# Questions put to a CARD domain surface and a 63-residue minibinder

What does a small protein need in order to hold on to a surface that is greasy in some places and charged in others? The target here is the CARD domain-containing protein from the sponge Amphimedon queenslandica, and CARD domains are compact helical bundles known for pairing with one another. The site offers nonpolar side chains from several helices, with acidic, basic and other polar groups set among them. A binder has to cover the first kind without stranding the second.

No one has made or tested any of these binders: the structures and the effects on binding are all computed, not measured.

Target sequence: MNYATLVDAITNNLYRVTNGLYAKGLIPMETVSHIQTANAISDIVKSGQLMSVLQKQLEASSTPEQYLTEVCHILINQQHRTLTDIATSILHQLGKSKLVNVGSHTALPSPLHDESKAPVTNRR

Starting binder sequence: DEEEEEELFLEVIREAAGGELYHPLRRFWREYRAQSPESRRAFRPSFRLLVAMARVVRRRRRR

A model of the two together, with the target as the first chain:
């Protein structure tokens, strides 16, 4: 029964998460190399080290909402229930306050048609 | 120091009340409290990360 915490979910998928984060430029190569080659360190300790790196990168980011969004996408791509639950909750809160203006014109701009949530104020 | 980090995390949980992070954060806290001292030490990096994530989400407090 996996009442998995964030730590357990990352530990069980450590290398997939690490490689995905690196491929998106979210962690430095030093972190990847350490995790892949440190044979004397348990996966749960490596997971803690990874989370410390993520925390530092997030706090140093000039675009923290985007950084966090990309991290959440990596977590969802692991197709793990607990990772997805956590990541979806974060994305949902970020998405509500920071809807990407998806080119406001993805649908034909029908000003008569969309008076509701069509983010007219954001559709410029 | 550990007690200070726990207090900061609890404050983050209270600030998340009414949001979608509230229940996952509470569950994480409960599991942490049930752990052995060695396991609790391994969980501490998660506190710092979760606090940082919640601060990013809180920054959008404006609706």

How does the starting binder meet this surface? Mostly through its third helix. There the binder's Met53 rests on the target's Leu68 and Ile90, Leu49 covers the target's Met51, Leu54 and Gln55, and Val56 reaches the target's Leu58, Pro64, Glu65 and Leu68. In the loop before helix 2, the binder's Glu20 hydrogen-bonds to the target's His92. Each mutant below is compared with the parent sequence, meaning the favored design at that point.

## 1. Met53Leu

What happens when Met53, in the middle of binder helix 3, becomes another nonpolar residue through Met53Leu?

Predicted affinity falls sharply, and the parent sequence stays as it is. Met53 packs against the target's Leu68 and Ile90, but the model finds no trustworthy placement for the leucine mutant, so there are no new contacts to compare. Both side chains are nonpolar, so lost greasiness is not the explanation; the difference in shape may matter.

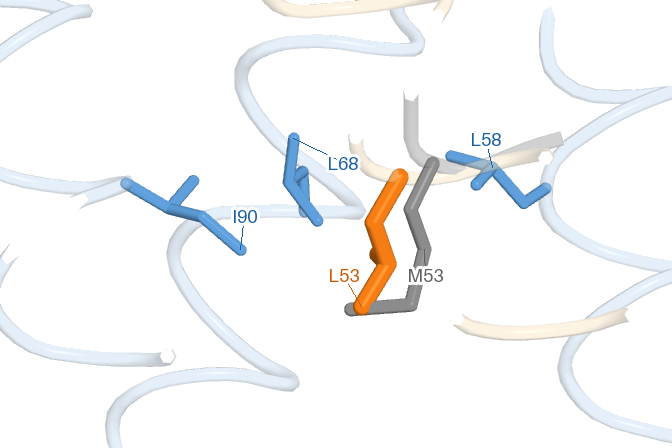
Met53Leu, with the old side chain in gray, the new one in orange and the target's Leu58, Leu68 and Ile90 in blue. Each close-up shows one of several predicted models, with close polar atoms joined by dashes; some don't hold up in repeat predictions, and the text doesn't count them.

## 2. Arg27Gln + Ala42Ser + Leu49Ala

Can three positions change at once, Arg27Gln on helix 2 with Ala42Ser and Leu49Ala on helix 3?

Predicted affinity falls, so none of the three mutations is kept. Ala49 still packs on the target's Met51 but loses Leu54 and Gln55, both of which Leu49 covers. Ser42 only grazes the target's Ile44, Val45 and Gly48, where Ala42 packs firmly on Ile44. Gln27 finds the target's Tyr3, although Arg27 has no steady partner, and the binder's Val57 gains the target's Leu94. The smaller side chain at 49 is a plausible cause, but the mutant cannot separate it from the other two.

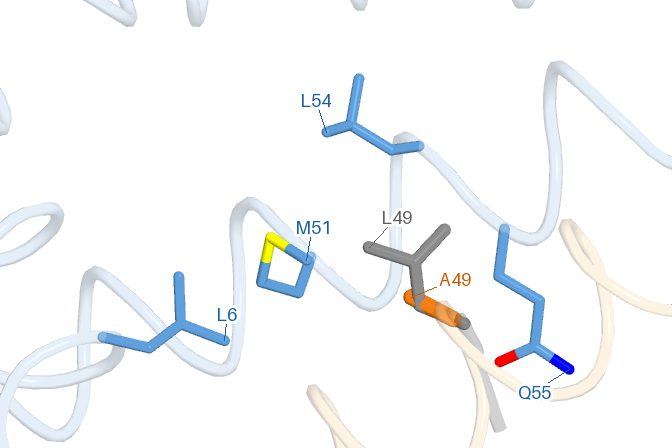
Leu49Ala, shown with the target's Leu6, Met51, Leu54 and Gln55.

## 3. Arg60Phe

Near the end of helix 3, does it matter if a charged residue gives way to an aromatic one, as in Arg60Phe?

Predicted affinity holds about level, and the parent sequence keeps Arg60. The arginine hydrogen-bonds to the backbone of the target's Gln93. Phenylalanine gives that up and packs instead on the target's Glu65 and Leu94. One reading is that a polar contact has been traded for a largely nonpolar one of similar worth.

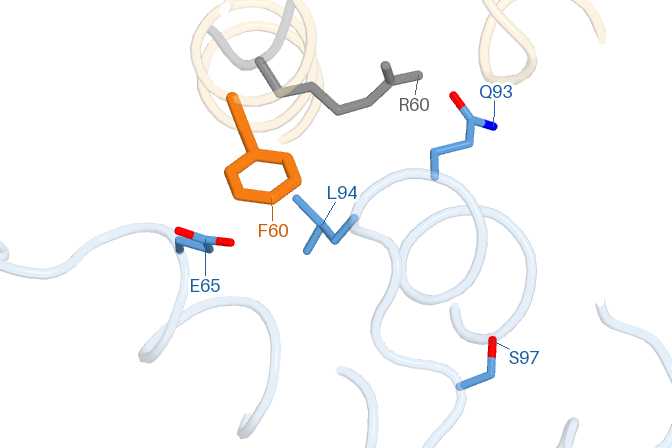
Arg60Phe, shown with the target's Glu65, Gln93, Leu94 and Ser97.

## 4. Phe28Val + Val56Ser

What if two nonpolar positions shrink together, Phe28Val on helix 2 and Val56Ser on helix 3?

Predicted affinity rises sharply, and this mutant becomes the new parent sequence. Val28 packs on the target's Thr82, whereas Phe28 only brushes Leu6. Ser56 touches the target's Leu58, Pro64 and Leu68 lightly, a weaker hold than Val56 has. Elsewhere, the binder's Gln35 gains a hydrogen bond to the backbone of the target's Leu6, Leu49 adds Val71, and Ala42 moves from the target's Ile44 to Val7. Against that, Glu20 stops packing on His92 and Phe43 leaves Val7. This mixed balance does not explain so large a gain, and the credit cannot be divided between the two mutations.

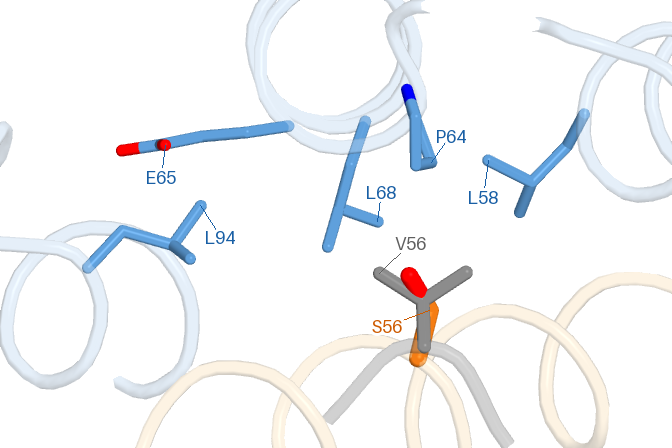
Val56Ser, shown with the target's Leu58, Pro64, Glu65, Leu68 and Leu94.

## 5. Glu31Arg

How does the interface respond when a negative charge on helix 2 is reversed by Glu31Arg?

Predicted affinity drops steeply, and Glu31 stays. In the parent sequence it packs on the target's Leu6 and hydrogen-bonds to the target's His80 and Thr82. The arginine mutant has no reliable predicted placement, so its contacts cannot be read. Charge offers a likely reason: the target's own Arg81 lies between those two partners in sequence, and a second positive group would be poorly placed there.

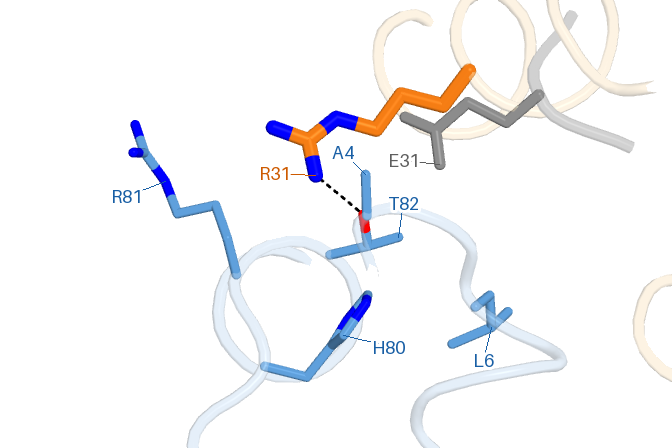
Glu31Arg, shown with the target's Ala4, Leu6, His80, Arg81 and Thr82.

## 6. Glu20Ile + Leu21Arg + Tyr32Arg

Can the polar and nonpolar roles at the start of helix 2 be exchanged, with Glu20Ile in the loop, Leu21Arg beside it and Tyr32Arg further along the helix?

The answer is a large fall in predicted affinity, and the parent sequence is unchanged. Its Glu20 hydrogen-bonds to the target's Ser89 and His92, its Leu21 packs on the target's Ile86, Ser89 and Ile90, and its Tyr32 merely skims Leu6. None of the replacements can be placed with confidence. A charged group at 21 would suit the nonpolar Ile86 and Ile90 badly, though the three mutations are not tested apart.

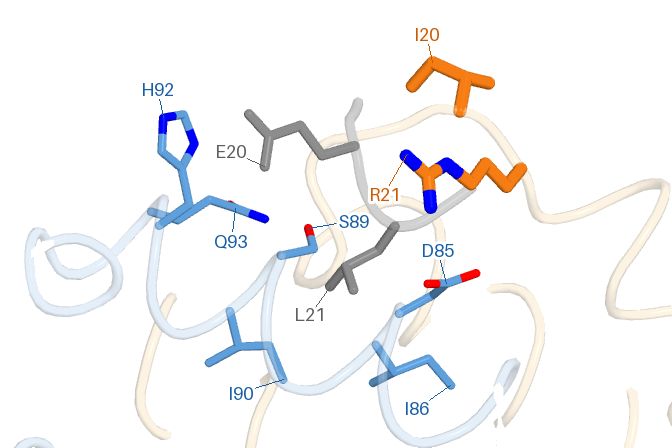
Leu21Arg and Glu20Ile, laid onto the earlier design's pose, with the target's Asp85, Ile86, Ser89, Ile90, His92 and Gln93.

## 7. Glu20Arg + Tyr32Phe + Arg48Met

Does position 20 accept a positive charge, when Glu20Arg in the loop is joined by Tyr32Phe on helix 2 and Arg48Met on helix 3?

Predicted affinity again falls a long way, and all three mutations are dropped. At stake are Glu20's hydrogen bonds to the target's Ser89 and His92, the packing of Arg48 on the target's Gln55, and Tyr32's slight touch on Leu6. The mutant's pose is too uncertain to show what replaces them. Loss of the acidic group at 20 is a reasonable suspect, but not an isolated one.

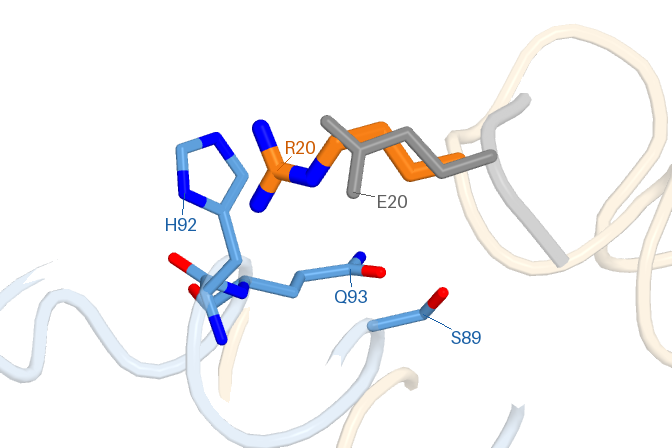
Glu20Arg, shown with the target's Ser89, His92 and Gln93.

## 8. Gln35Leu + Ser46Asp + Val57Asn

What follows from changing polarity in three places, with Gln35Leu in the loop before helix 3 and Ser46Asp and Val57Asn on that helix?

Predicted affinity falls heavily, leaving the parent sequence in place. There, Gln35 packs on the target's Leu6 and hydrogen-bonds to the backbone of Leu6 and Val7. Ser46 lightly meets the target's Ile10 and Met51, and Val57 packs on Ile90, Gln93 and Leu94. No dependable pose emerges for the mutant. Polar or charged groups facing mostly nonpolar neighbors at 46 and 57 could contribute, though no single mutation can be blamed.

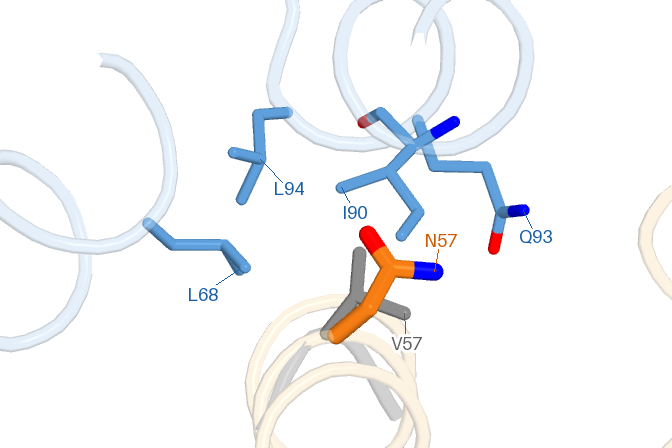
Val57Asn, laid onto the earlier design's pose, with the target's Leu68, Ile90, Gln93 and Leu94.

## 9. Gln35Ala + Ser39Arg + Ala42Leu

Can helix 3 take a new charge near its start through Ser39Arg, alongside Gln35Ala in the preceding loop and Ala42Leu one turn later?

Predicted affinity stays about where it was, and the parent sequence is retained. Arg39 forms a salt bridge with the target's Asp8, where Ser39 only skims Val7. Ala35 loses every steady contact that Gln35 has, and Leu42 packs on the target's Ile44 rather than Val7. The binder's Glu20 adds packing on Ser89 and His92, and Glu31 on Thr5, while Leu25 loses Ile86 and both Arg27 and Val28 lose Thr82. Gains and losses may simply offset each other.

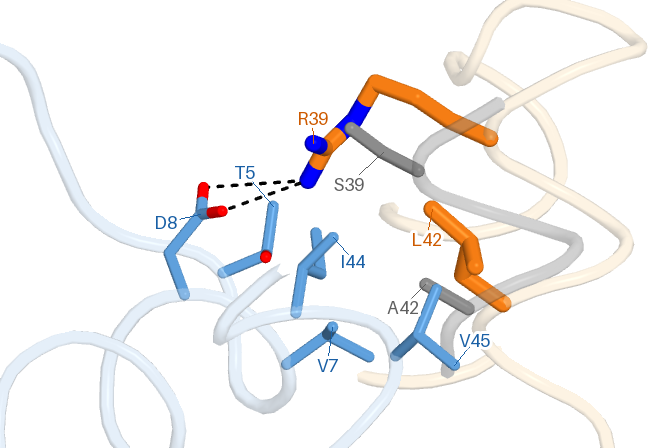
Ala42Leu and Ser39Arg, shown with the target's Thr5, Val7, Asp8, Ile44 and Val45.

## 10. Ser46Phe

What does a large aromatic side chain do at position 46 of helix 3, as the single mutation Ser46Phe?

Predicted affinity rises, and Phe46 enters the parent sequence. Ser46 hardly meets the target's Ile10 and Met51; Phe46 packs on both and on Leu6, Val7 and Ser47 as well. Other contacts shift too: the binder's Glu20 gains packing on Ser89 and His92, Val28 moves from Thr82 to Leu6, Leu25 loses Ile86, and Gln35 loses its hydrogen bond to the backbone of Leu6. The likeliest reason is the nonpolar surface that the larger ring covers.

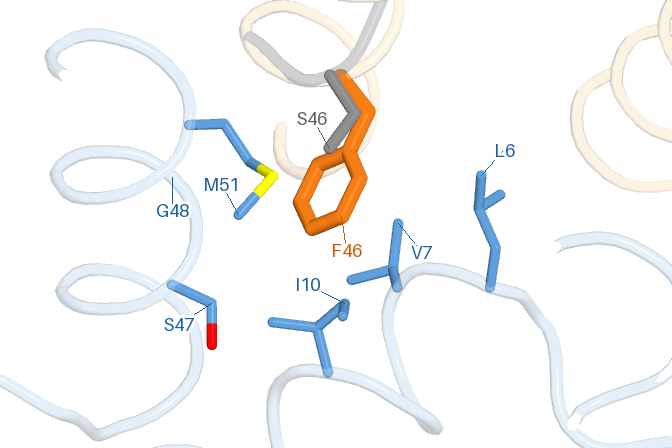
Ser46Phe, shown with the target's Leu6, Val7, Ile10, Ser47, Gly48 and Met51.

## 11. Phe9Tyr + Ser39Arg + Arg60Val

How do three scattered mutations combine: Phe9Tyr on helix 1, with Ser39Arg and Arg60Val near opposite ends of helix 3?

Predicted affinity rises once more, and all three mutations carry forward. Position 9 has no steady target contact before or after. Arg39 forms a salt bridge with the target's Asp8, where Ser39 has no steady partner. At 60, arginine packs on the target's Glu65 and Leu94 and forms a salt bridge with Glu65; valine keeps the packing but not the salt bridge. The new pairing of opposite charges at 39 may help, yet the gain belongs to the group.

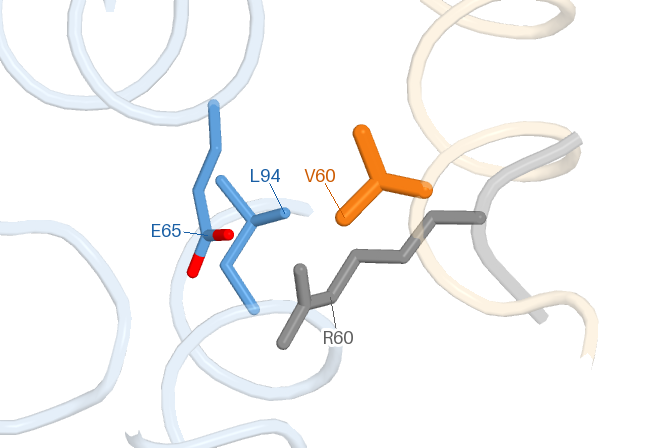
Arg60Val, shown with the target's Glu65 and Leu94.

## 12. Leu49Phe

Would an aromatic ring serve better than leucine in the middle of helix 3, as Leu49Phe asks?

Predicted affinity barely moves, and Leu49 remains in the parent sequence. Phe49 keeps the target's Met51, Leu54 and Gln55 and adds Val71. Meanwhile the binder's Arg27 no longer packs on Arg81, nor Arg48 on Gln55. The extra nonpolar contact may be paid for by those losses.

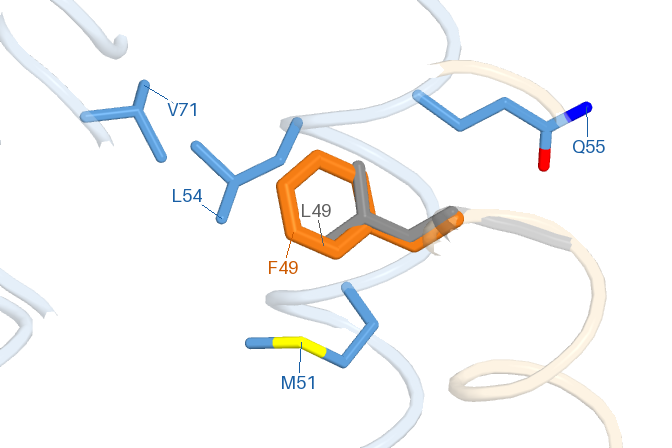
Leu49Phe, shown with the target's Met51, Leu54, Gln55 and Val71.

## 13. Met53Ile + Arg61Leu

Can two more helix 3 residues be swapped together, Met53Ile at its middle and Arg61Leu toward its end?

Predicted affinity falls sharply, and both originals stay. Ile53 still packs on the target's Leu68 and Ile90 but loses Leu58. Leu61 barely reaches the target's Gln93, to which Arg61 both hydrogen-bonds and packs. On helix 2, the binder's Leu21 loses Ile86, and Arg27 loses its packing on Arg81 and its hydrogen bond to Thr82. Replacing a polar partner for Gln93 with a nonpolar one could hurt, but this mutant does not show how much each mutation costs.

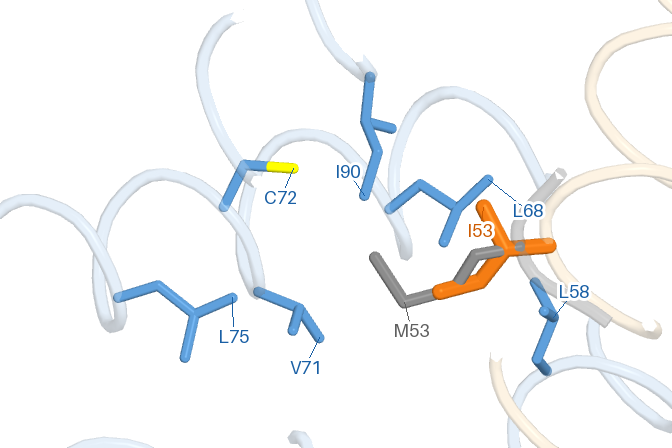
Met53Ile, shown with the target's Leu58, Leu68, Val71, Cys72, Leu75 and Ile90.

## 14. Pro24His + Leu49Phe + Ser56Val

What if Leu49Phe comes with Pro24His on helix 2 and Ser56Val on helix 3?

Predicted affinity falls far below that of the parent sequence, which stands. The binder settles in a shifted pose. His24 packs on the target's Met1 and hydrogen-bonds to Ser89, giving up the Asp85 and Ile86 that Pro24 covers. Phe49 keeps leucine's contacts, and Val56 adds Pro64 and Leu68 to Leu58. Leu21 trades the target's Ile86 for Gln93, Val28 reaches Tyr3, and Phe43 makes a backbone hydrogen bond to Tyr3, but Glu20 no longer packs on Ser89 and His92. Since Leu49Phe alone is nearly neutral, the other mutations or the combination are likelier causes.

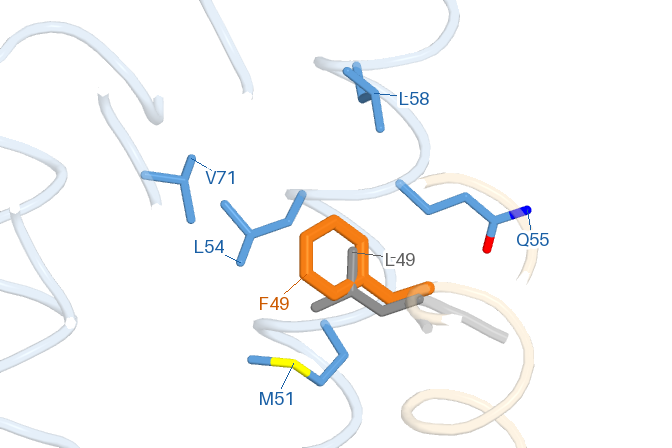
Leu49Phe, shown with the target's Met51, Leu54, Gln55, Leu58 and Val71.

## 15. Glu20Arg + Pro24His + Leu49Phe

And if Pro24His and Leu49Phe are instead joined by Glu20Arg in the loop?

Predicted affinity falls steeply, and nothing is carried forward. Arg20 only brushes the target's Ser89, whereas Glu20 packs on Ser89 and His92, hydrogen-bonds to His92 and makes a backbone hydrogen bond to Ser89. His24 keeps proline's contacts with Asp85 and Ile86, and Phe49 again adds Val71. The binder also loses Arg27's packing on Arg81, Arg48's on Gln55, and Glu31's hydrogen bond to the backbone of Leu6. The collapse of contacts at 20 is the most visible damage, and the swap of charge there is its probable source.

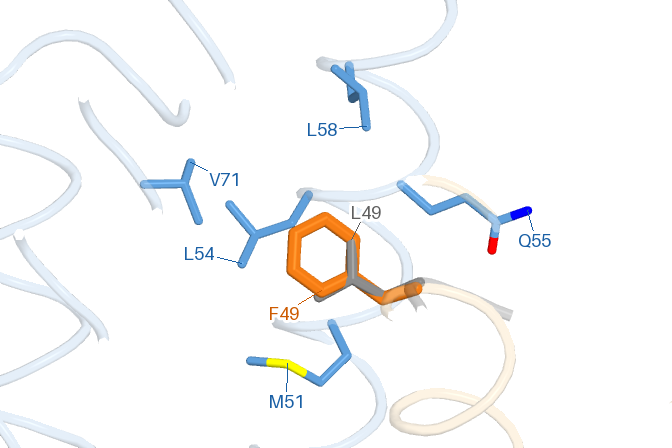
Leu49Phe, shown with the target's Met51, Leu54, Gln55, Leu58 and Val71.

## 16. Met53Ile

What does Met53Ile do by itself, in the middle of helix 3?

Predicted affinity falls, plainly though not drastically, and Met53 stays. Isoleucine keeps the target's Leu68 and Ile90 but loses Leu58. Nearby on helix 2, the binder's Leu21 loses Ile86, Pro24 loses Asp85, and Arg27 loses its packing on Arg81. Isoleucine is as nonpolar as this spot seems to need, so its shorter reach is the likelier weakness.

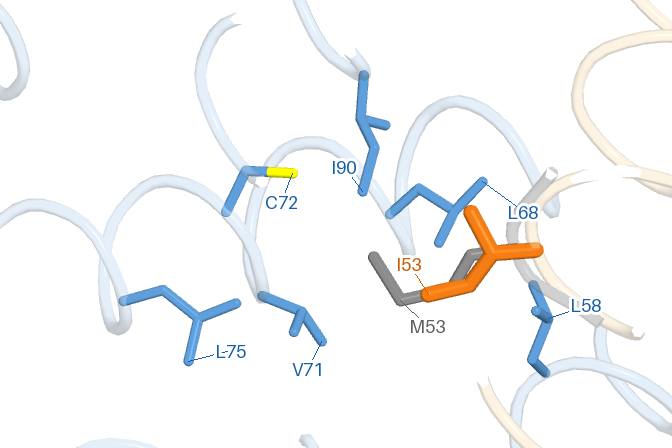
Met53Ile, shown with the target's Leu58, Leu68, Val71, Cys72, Leu75 and Ile90.

## Which design comes out ahead, and what does this target want?

The favored design is the mutant that brought in Tyr9, Arg39 and Val60, on top of Val28, Ser56 and Phe46. Its predicted affinity is far above that of the starting binder, and its modelled interface is confident.

Final binder sequence: DEEEEEELYLEVIREAAGGELYHPLRRVWREYRAQSPERRRAFRPFFRLLVAMARSVRRVRRR

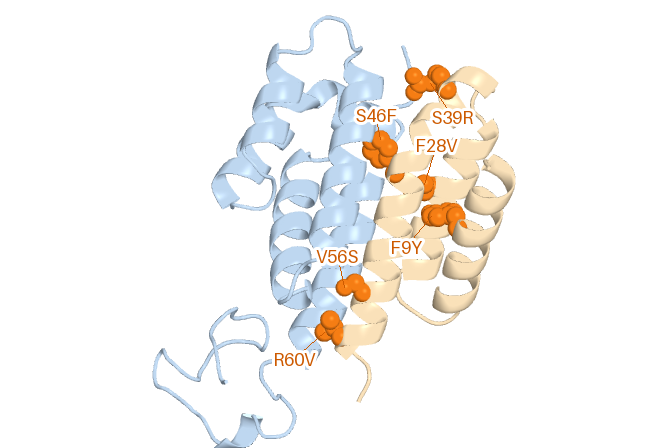
The whole final complex, with the target in pale blue, the binder in pale orange and the side chains that differ from the start as orange spheres.

Where do the predictions place the weight? On the nonpolar face of helix 3 first. They favor methionine at 53, beside the target's Leu58, Leu68 and Ile90, since leucine and isoleucine each do worse alone. They favor a large aromatic at 46, over the target's Leu6, Val7, Ile10 and Met51. At 49 leucine and phenylalanine serve about equally, while alanine appears only in a mutant that falls.

What of the charged positions? Glutamate is favored at 31, where arginine alone does badly. It also looks valuable at 20, near the target's Ser89 and His92: every mutant that replaces it falls sharply, though always with other mutations present. Arginine at 39 can pair with the target's Asp8, but it appears once in a level mutant and once in a rising one, so its own share is unknown. Arginine at 61, beside the target's Gln93, seems worth keeping, because losing it along with Met53 costs more than changing Met53 alone.

Where is there freedom, and where is there doubt? Position 60 tolerates phenylalanine, and valine there belongs to a mutant that rises. Valine at 28 and serine at 56 are favored as a pair, for reasons the contacts leave open. Leucine at 21, proline at 24 and valine at 57 are best left alone, on evidence that comes only from grouped mutations. Overall, the predictions favor broad nonpolar cover along helix 3 and acidic residues at 20 and 31, and they advise against reversing those charges or trimming the side chains that fill the greasy center.